# Nanobody variants against a poly-beta-hydroxybutyrate polymerase N-terminal domain-containing protein

The target is a bacterial poly-beta-hydroxybutyrate polymerase N-terminal domain-containing protein.

Target sequence: MEETGRTDVHSREAWTNWYLAWTSWQIASEGMPEYEVFKRARSPYETLSAREDRPETNGQHSWADLARADTEFQRAWRDWQRASGGMPEFSSYLLALDQWERVAPREPVETGSASD

Starting nanobody, numbered sequentially along the chain: QVQLVESGGGSVQAGGSLRLSCAASGTTFSIFVFGWFRQAPGKEREGVAALNRYTFLRYYADSVKGRFTVSLDNAKNTVYLQMNSLKPEDTALYYCAAARSFNGDRLNPDSYDYWGQGTQVTVSA

Modelled complex:
């Protein structure tokens, strides 16, 4: 029942194809305003998140800044995807992701959790 | 095959801090998203935080924004949850979870494929 190497080869190939497609979509997106916004939106969010680790930085103003950065980053992600709607590289990325989900090993996810 | 092992739970007074760790092992290349969940007695398991390892997008429940931070050490395949300004209502069993895809809601437990056994966090007044 422990078929290890053969299934792993197919799933590793699917992952590799996904990773190549993901990389290609990023390269093809260079210069797109939406991709530039996505890249720029990540940095403020990471900076503000790091400040949450300091004991004296627990004010509500800091929380509000983090919430705004999070909202902007989520929006930038959606906008980049939407703007990519005619790009062959984005279509290939979506197909590679779908193929990964069909061939990758998947454990059943039962409703109500497995709390045995 | 992925195994997740949480650690770092314990008891603290309100206002205190804890840092949870989750070490992932196995075919970890297949993990796209790490998630932290919690379940208090008699309540549904709820999403706390999640991190997409490729986009670096982080997701937080509203109840923990500004107090909790999720992070990843790729070299150690270890995801962390830094919990600051802890409140008694944060008391719960905390689970690490991992997903092989980022289809679906990152804070919905049904989107996750692999689960740890949990580590207890208790916050006293």
């Amino acid at each position: 029942m422990e078929e290890t190497g053969r299934t792993d080869v197919h799933s590793r190939e699917a992952w590799t194809n996904w990773y190549l497609a993901w990389t290609s979509w990023q390269i093809a997106s260079e210069g797109m305003p939406e991709y530039e916004v996505f890249k720029r939106a990540r940095s403020p969010y990471e900076t503000l998140s790091a400040r949450e680790d300091r004991p004296e930085t627990n004010g509500q103003h800091s929380w509000a800044d983090l919430a705004r950065a999070d909202t902007e980053f989520q929006r930038a992600w959606r906008d980049w995807q939407r703007a990519s709607g005619g790009m062959p590289e984005f279509s290939s990325y979506l197909l590679a992701l779908d193929q990964w989900e069909r061939v990758a090993p998947r454990e059943p996810v039962e409703t109500g959790s497995a709390s045995d | 095959q992925v195994q997740l092992v949480e650690s770092g739970g314990g008891s603290v007074q309100a206002g205190g801090s804890l840092r949870l760790s989750c070490a992932a092992s196995g075919t970890t290349f297949s993990i796209f998203v790490f998630g932290w969940f919690r379940q208090a007695p008699g309540k549904e398991r709820e999403g706390v935080a999640a991190l997409n390892r490729y986009t670096f997008l982080r997701y937080y429940a509203d109840s923990v924004k500004g107090r909790f931070t999720v992070s990843l050490d790729n070299a150690k395949n270890t995801v962390y949850l830094q919990m600051n300004s802890l409140k008694p209502e944060d008391t719960a069993l905390y689970y690490c979870a991992a997903a092989r895809s980022f289809n679906g809601d990152r804070l919905n437990p049904d989107s996750y494929d692999y689960w740890g056994q949990g580590t207890q966090v208790t916050v006293s007044a």

All structures and binding effects described here are computed, and none has been measured in the laboratory.

## F32V, L57N, N103R and R106H

The predicted effect of F32V, L57N, N103R and R106H on binding, judged against the starting design, is a reduction. No reliable complex emerges for the variant. Originally, binder Phe32 in CDR1 lies against target Trp15, Trp18 and Trp100, and Leu57 in CDR2 against target Phe73 and Trp77. In CDR3, Asn103 hydrogen-bonds to target Glu101, while Arg106 has no stable partner. Weakening two hydrophobic contacts at once may explain the loss.

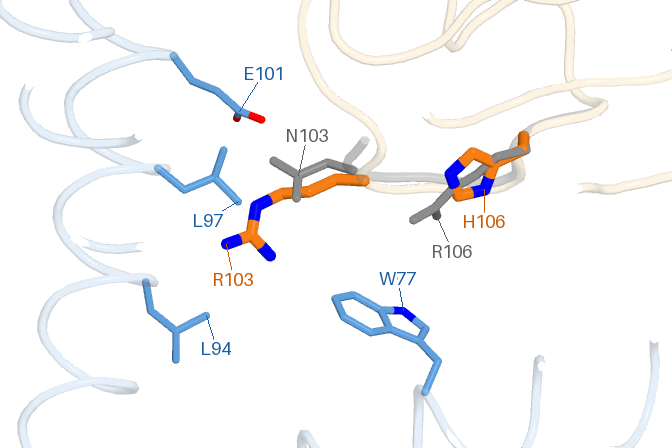
N103R and R106H, overlaid on the earlier pose near target Trp77, Leu97 and Glu101, with old side chains gray, new ones orange and target residues blue. Each close-up shows one of several predicted models, with close polar atoms joined by dashes; the text goes by what most predictions agree on, which may be fewer bonds.

## S30M, S101A and N103R

For the S30M, S101A and N103R variant, we'd expect binding to be much stronger than the starting design's. Binder Arg103 replaces a hydrogen bond to target Glu101 with a salt bridge and side-chain packing. Ala101 loses serine's hydrogen bond to that glutamate but stays against it, and Met30 in CDR1 keeps the contact with target Trp100. Charge pairing plausibly contributes, although no mutation is isolated. This variant becomes the current lead.

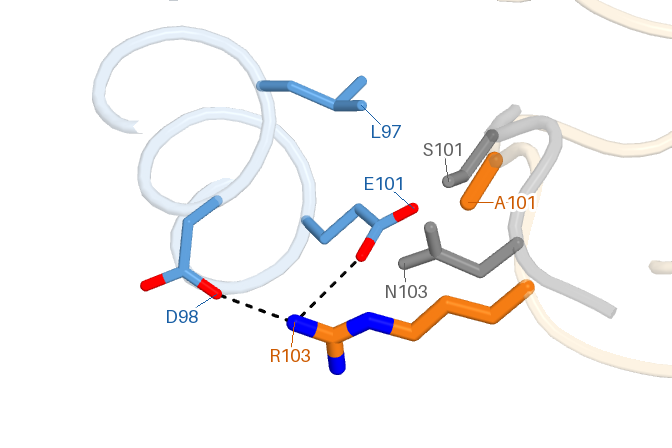
N103R and S101A beside target Leu97, Asp98 and Glu101.

## F29D, R53K, F56G and D113N

With F29D, R53K, F56G and D113N, the binder is predicted to outperform the current lead. In CDR1, Asp29 retains a backbone hydrogen bond to target Trp15 but gives up phenylalanine's packing against target Arg12, Trp15 and Trp100. Binder Met30 now reaches the first two.

In CDR2, Gly56 only grazes target Arg42, where phenylalanine rested, and Tyr54 gains a backbone hydrogen bond to that arginine. Removing the ring may let the loop settle closer. Lys53 makes only marginal contact, as does CDR3 Asn113, which loses aspartate's salt bridge to target Arg106. All four mutations are carried forward.

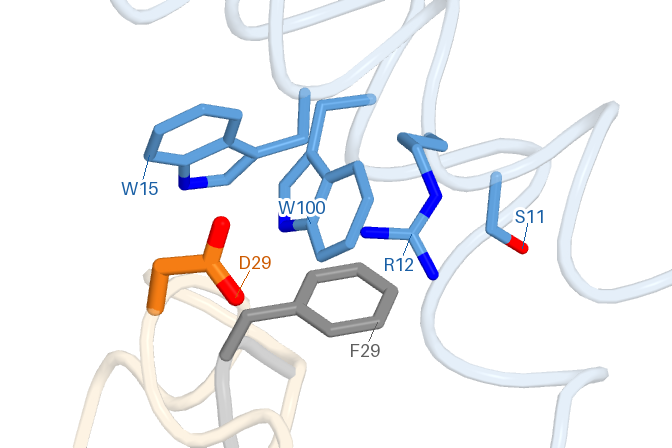
F29D beside target Ser11, Arg12, Trp15 and Trp100.

## F32L, T55P, R58K and A101L

Following F32L, T55P, R58K and A101L, the target is expected to be bound less well than by the current lead. The binder repositions, and Leu32 no longer reaches target Trp100. In CDR2, Pro55 adds aromatic neighbors but loses threonine's backbone hydrogen bond to target Arg42, while Lys58 leaves target Gln74 for Tyr45 and Ser49. Leu101 adds packing against target Glu101 and Ala104, but the new contacts apparently fail to compensate.

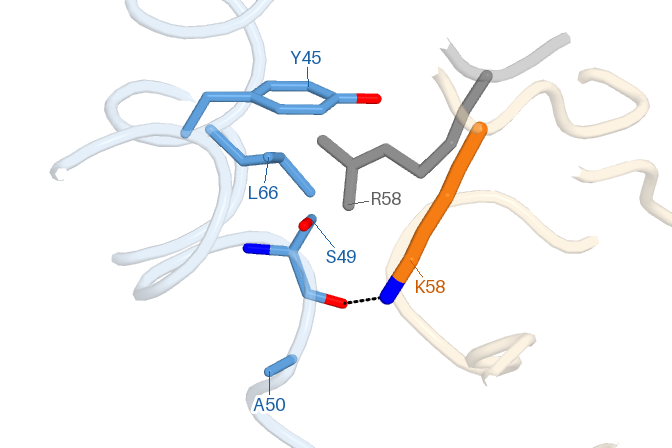
R58K beside target Tyr45, Ser49, Ala50 and Leu66.

## I31T and R106K

Together, I31T and R106K appear to help predicted binding. Neither binder position, one in CDR1 and one in CDR3, holds a steady target contact before or after mutation, so the contacts do not explain the gain. Both mutations enter the current lead.

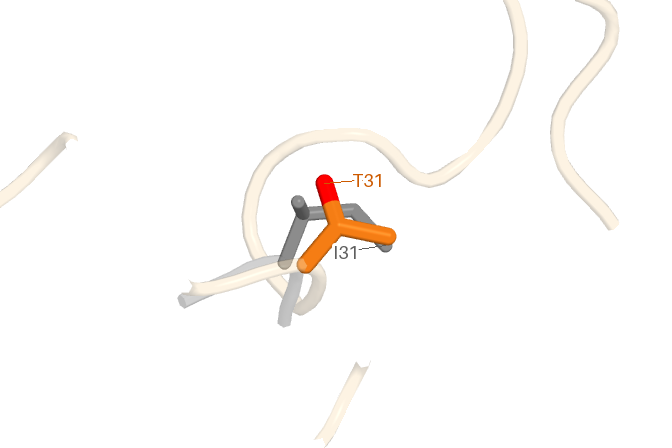
I31T, with no target residue close enough to be drawn.

## Y54F, G56T, L57I and Y59G

The computed effect of Y54F, G56T, L57I and Y59G on binding is a large reduction from the current lead. Binder Phe54 keeps target Tyr19 and Trp18 but loses Trp15, suggesting that the tyrosine hydroxyl helps seat the ring. Thr56 gains a hydrogen bond to target Glu46, Ile57 retains leucine's partners, and Gly59 loses a faint contact with target Gln74. These modest changes do not fully explain so large a drop.

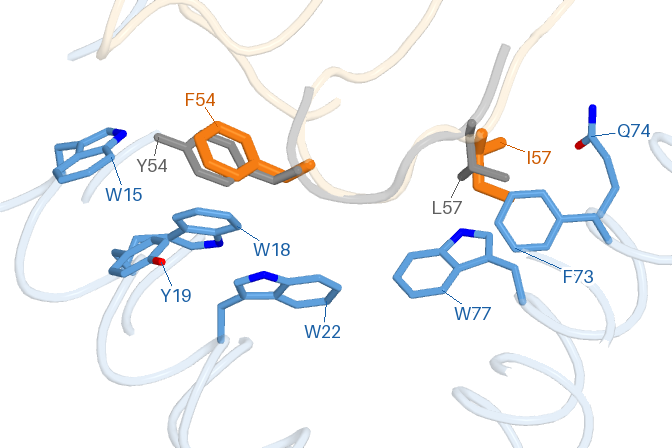
Y54F and L57I among target Trp15, Trp18, Tyr19, Phe73 and Trp77.

## D29N, Y54H, T55Y and R58K

For D29N, Y54H, T55Y and R58K, we'd expect binding far weaker than the current lead's. The variant cannot be placed with confidence. In the current lead, binder Asp29 forms a salt bridge with target Arg12, which neutral asparagine cannot reproduce. Histidine offers less surface to the target aromatics around binder position 54, and Tyr55 may crowd target Trp77. Lys58 also replaces an arginine that contacts target Tyr45 and Gln74.

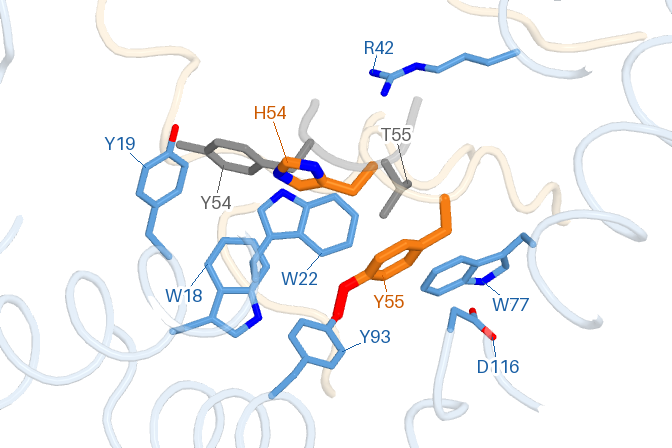
T55Y and Y54H near target Trp18, Tyr19, Trp22, Arg42 and Trp77.

## M30Q and T55W

With M30Q and T55W, the binder is predicted to fall well short of the current lead. Gln30 keeps methionine's partners, though it is more polar. Trp55 reaches target Trp18, Trp22, Trp77, Tyr93 and Leu97 but loses the backbone hydrogen bond to Arg42. The binder moves, and its CDR3 Phe102 lets go of target Trp18 and Leu97. The bulky indole may therefore displace useful packing as it adds its own.

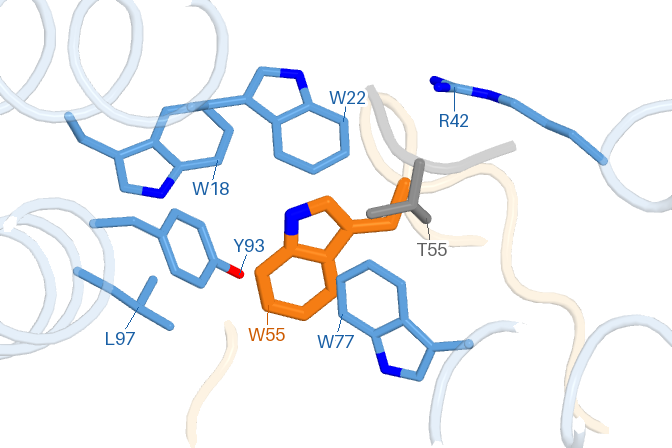
T55W among target Trp18, Trp22, Trp77, Tyr93 and Leu97.

## T27D and D29E

Following T27D and D29E, the target should be bound about as well as by the current lead, according to the prediction. Binder Glu29 preserves aspartate's interactions with target Arg12 and Trp15. Asp27 turns a glancing CDR1 contact into another salt bridge with the same arginine, which may already be adequately paired. Neither mutation is kept.

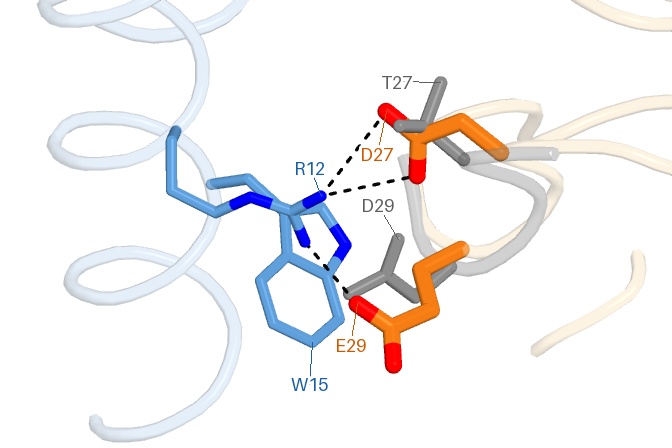
D29E and T27D beside target Arg12 and Trp15.

## Y54L, A101G and R103F

The combination of Y54L, A101G and R103F appears to hurt predicted binding severely. No dependable binding geometry results. Leu54 removes the binder ring that meets target Trp15, Trp18 and Tyr19, and Gly101 may loosen CDR3. Phe103 cannot form the salt bridge that Arg103 makes with target Asp98 in the current lead. Any of these could contribute.

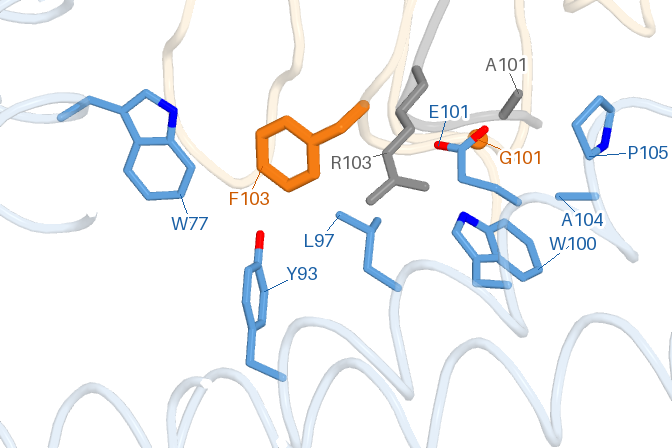
R103F and A101G near target Leu97, Trp100, Glu101 and Ala104.

## D29Y, G56L, F102W and R103P

The modelled effect of D29Y, G56L, F102W and R103P on binding is a steep reduction from the current lead. Binder Tyr29 stays on target Trp15 but loses the Arg12 salt bridge. Trp102 abandons target Trp18 and Leu97, and Pro103, lacking both a charge and a backbone NH, loses all steady contact. Leu56 meets target Arg42, Glu46 and Phe73 in an altered orientation, which seems a poor exchange for the CDR3 contacts.

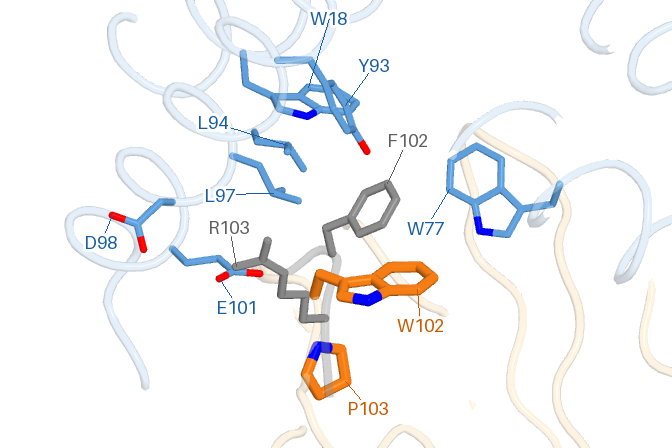
F102W and R103P near target Trp18, Leu97, Asp98 and Glu101.

## F32M, K53Y, G56F and R58Q

For F32M, K53Y, G56F and R58Q, we'd expect much weaker binding than the current lead's. Binder Met32 loses target Trp15, Tyr53 finds no stable partner, and Gln58 keeps target Tyr45 without the backbone hydrogen bond to Gln74. Phe56 lies against target Arg42, Glu46 and Phe73, but the binder shifts and Thr55 loses its hydrogen bond to that arginine. As with Leu56, bulk here may disturb the seating of CDR2.

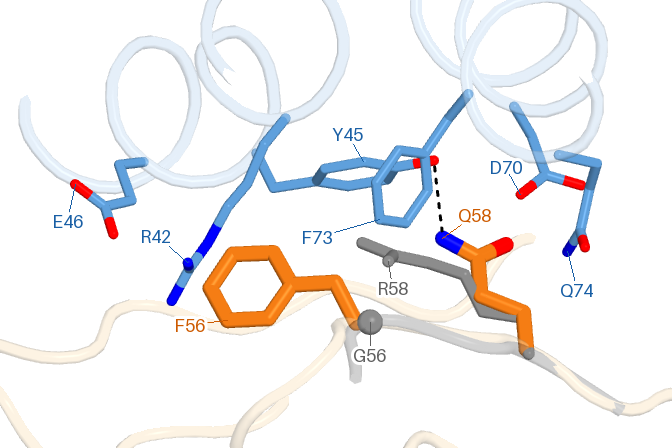
R58Q and G56F near target Arg42, Tyr45, Glu46, Phe73 and Gln74, with the old binder overlaid on the new pose.

## D29G, F32W, Y54M and L57T

With D29G, F32W, Y54M and L57T, the binder is predicted to underperform the current lead by a wide margin. Its placement is uncertain, so the cause can only be inferred. Gly29 removes the charge facing target Arg12, and Trp32 enlarges a ring already among target tryptophans. Met54 and Thr57 offer less hydrophobic surface to the target aromatics along CDR2.

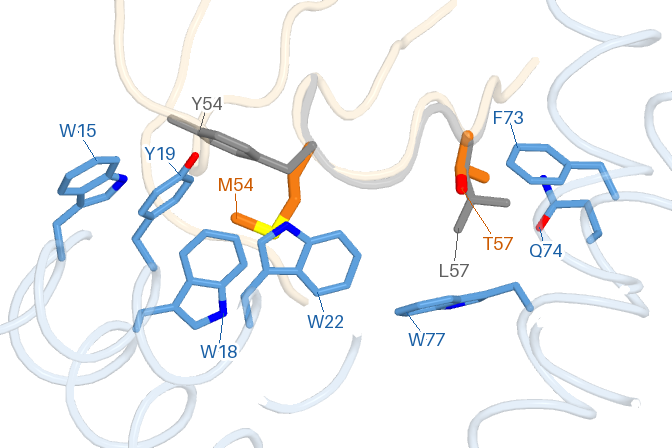
Y54M and L57T, overlaid on the earlier pose near target Trp15, Trp18, Tyr19, Phe73 and Trp77.

## R100K and F102Y

Following R100K and F102Y, the target is predicted to be bound less well than by the current lead. In CDR3, Lys100 keeps the backbone hydrogen bond to target Trp100 but loses arginine's packing there and its hydrogen bonds to target Ser11 and the Ala104 backbone. The broad guanidinium group seems better suited to bridging these sites. Binder Tyr102 gains a hydrogen bond to target Tyr93 while losing contact with Trp18.

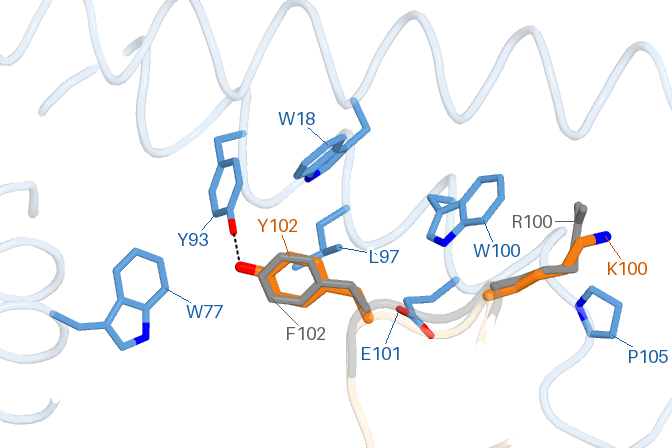
F102Y and R100K near target Trp18, Tyr93, Leu97, Trp100 and Pro105.

## L57V and R100K

Paired, L57V and R100K appear to hurt predicted binding greatly. The shorter binder Val57 retains target Trp77 but loses Phe73 and Gln74, and Lys100 keeps only its backbone hydrogen bond. The binder reorients, detaching Phe102 from target Trp18 and Leu97. The drop exceeds that of the preceding R100K variant, which suggests that leucine's reach matters.

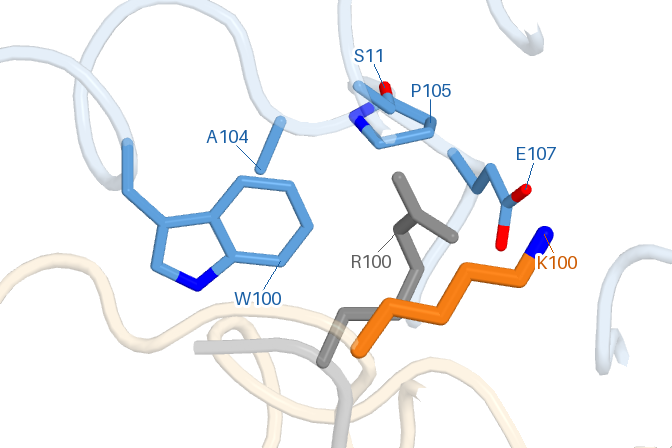
R100K near target Ser11, Trp100, Ala104 and Pro105.

## R58K and R103F

The predicted effect of R58K and R103F on binding is a large reduction from the current lead. Binder Lys58 trades the backbone hydrogen bond to target Gln74 for a salt bridge with Asp70. Phe103 still touches target Glu101 but loses the hydrogen bond to it, the Asp98 salt bridge and the Leu97 contact. The binding geometry changes as well. An uncharged ring is probably a poor match for this acidic patch.

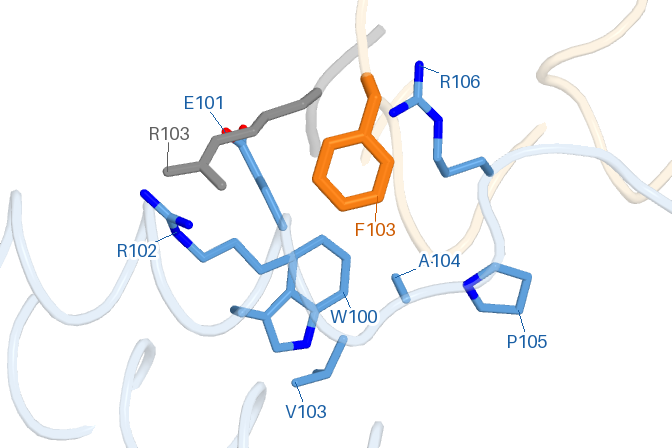
R103F near target Trp100, Glu101 and Ala104, with the old binder overlaid on the new pose.

## F32V and R100Y

For F32V and R100Y, we'd expect weaker binding than the current lead's. Binder Val32 reaches only target Trp18, giving up Trp15 and Trp100. Tyr100 lies against target Trp100 and Pro105 but lacks arginine's hydrogen bonds to Ser11 and Ala104. Binder Asp29 and Phe102 also lose interactions with target Trp15 and Trp18, respectively, consistent with a looser fit around the tryptophans.

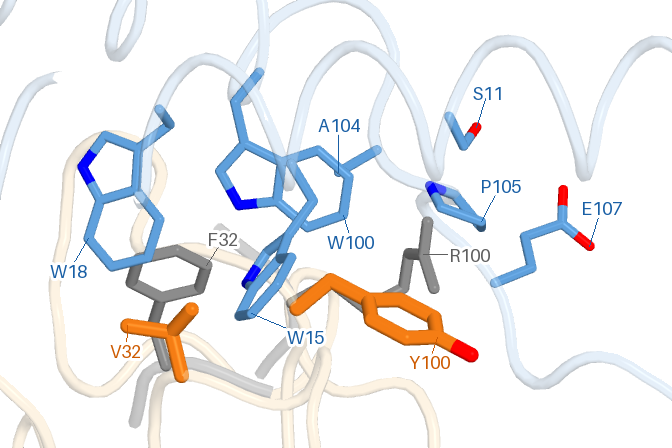
R100Y and F32V near target Ser11, Trp15, Trp18, Trp100 and Ala104.

## Y54V, G56R and Y59F

With Y54V, G56R and Y59F, the binder is predicted to perform far below the current lead. No trustworthy complex is obtained. Val54 removes the binder ring facing target Trp15, Trp18 and Tyr19, while Arg56 may put bulk and like charge beside target Arg42. Phe59 alters a residue that only brushes target Gln74 and is a less likely cause.

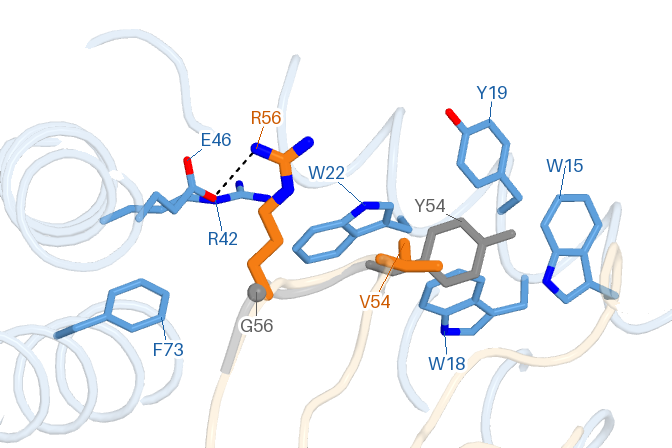
Y54V and G56R near target Trp15, Trp18, Tyr19, Arg42 and Glu46.

## Final design and target preferences

The best design carries F29D, S30M, I31T, R53K, F56G, S101A, N103R, R106K and D113N. It is predicted to bind far better than the starting nanobody, with a confidently modelled interface.

Final sequence: QVQLVESGGGSVQAGGSLRLSCAASGTTDMTFVFGWFRQAPGKEREGVAALNKYTGLRYYADSVKGRFTVSLDNAKNTVYLQMNSLKPEDTALYYCAAARAFRGDKLNPDSYNYWGQGTQVTVSA

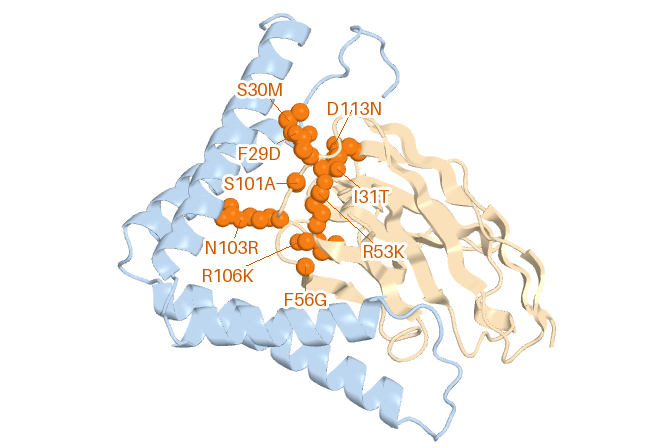
The final complex, with the target pale blue, the binder pale orange and side chains that differ from the start shown as orange spheres.

The predictions favor hydrophobic side chains of well-matched size against the target's aromatic helices. Binder Met30, Phe32, Tyr54 and Phe102 together cover target Trp15, Trp18, Tyr19, Leu97 and Trp100, while Leu57 meets Phe73 and Trp77. Compact binder Thr55 and Gly56 appear to let the CDR2 backbone hydrogen-bond to target Arg42.

Around this core, the predictions favor an acidic residue at binder position 29 for target Arg12, and arginines at binder positions 58, 100 and 103. Arg58 engages target Tyr45 and Gln74, Arg100 links target Ser11, Trp100 and Ala104, and Arg103 faces target Asp98 and Glu101. Framework Thr69, Gln82 and Asn84 add untested contacts with target Ser49, Glu52 and Trp63.

Because mutations are always combined, these preferences remain inferences. The predictions argue against replacing binder Phe32, Tyr54 or Phe102, shortening Leu57, adding bulk at positions 55 or 56, or exchanging the interface arginines, even for lysine at 58 or 100.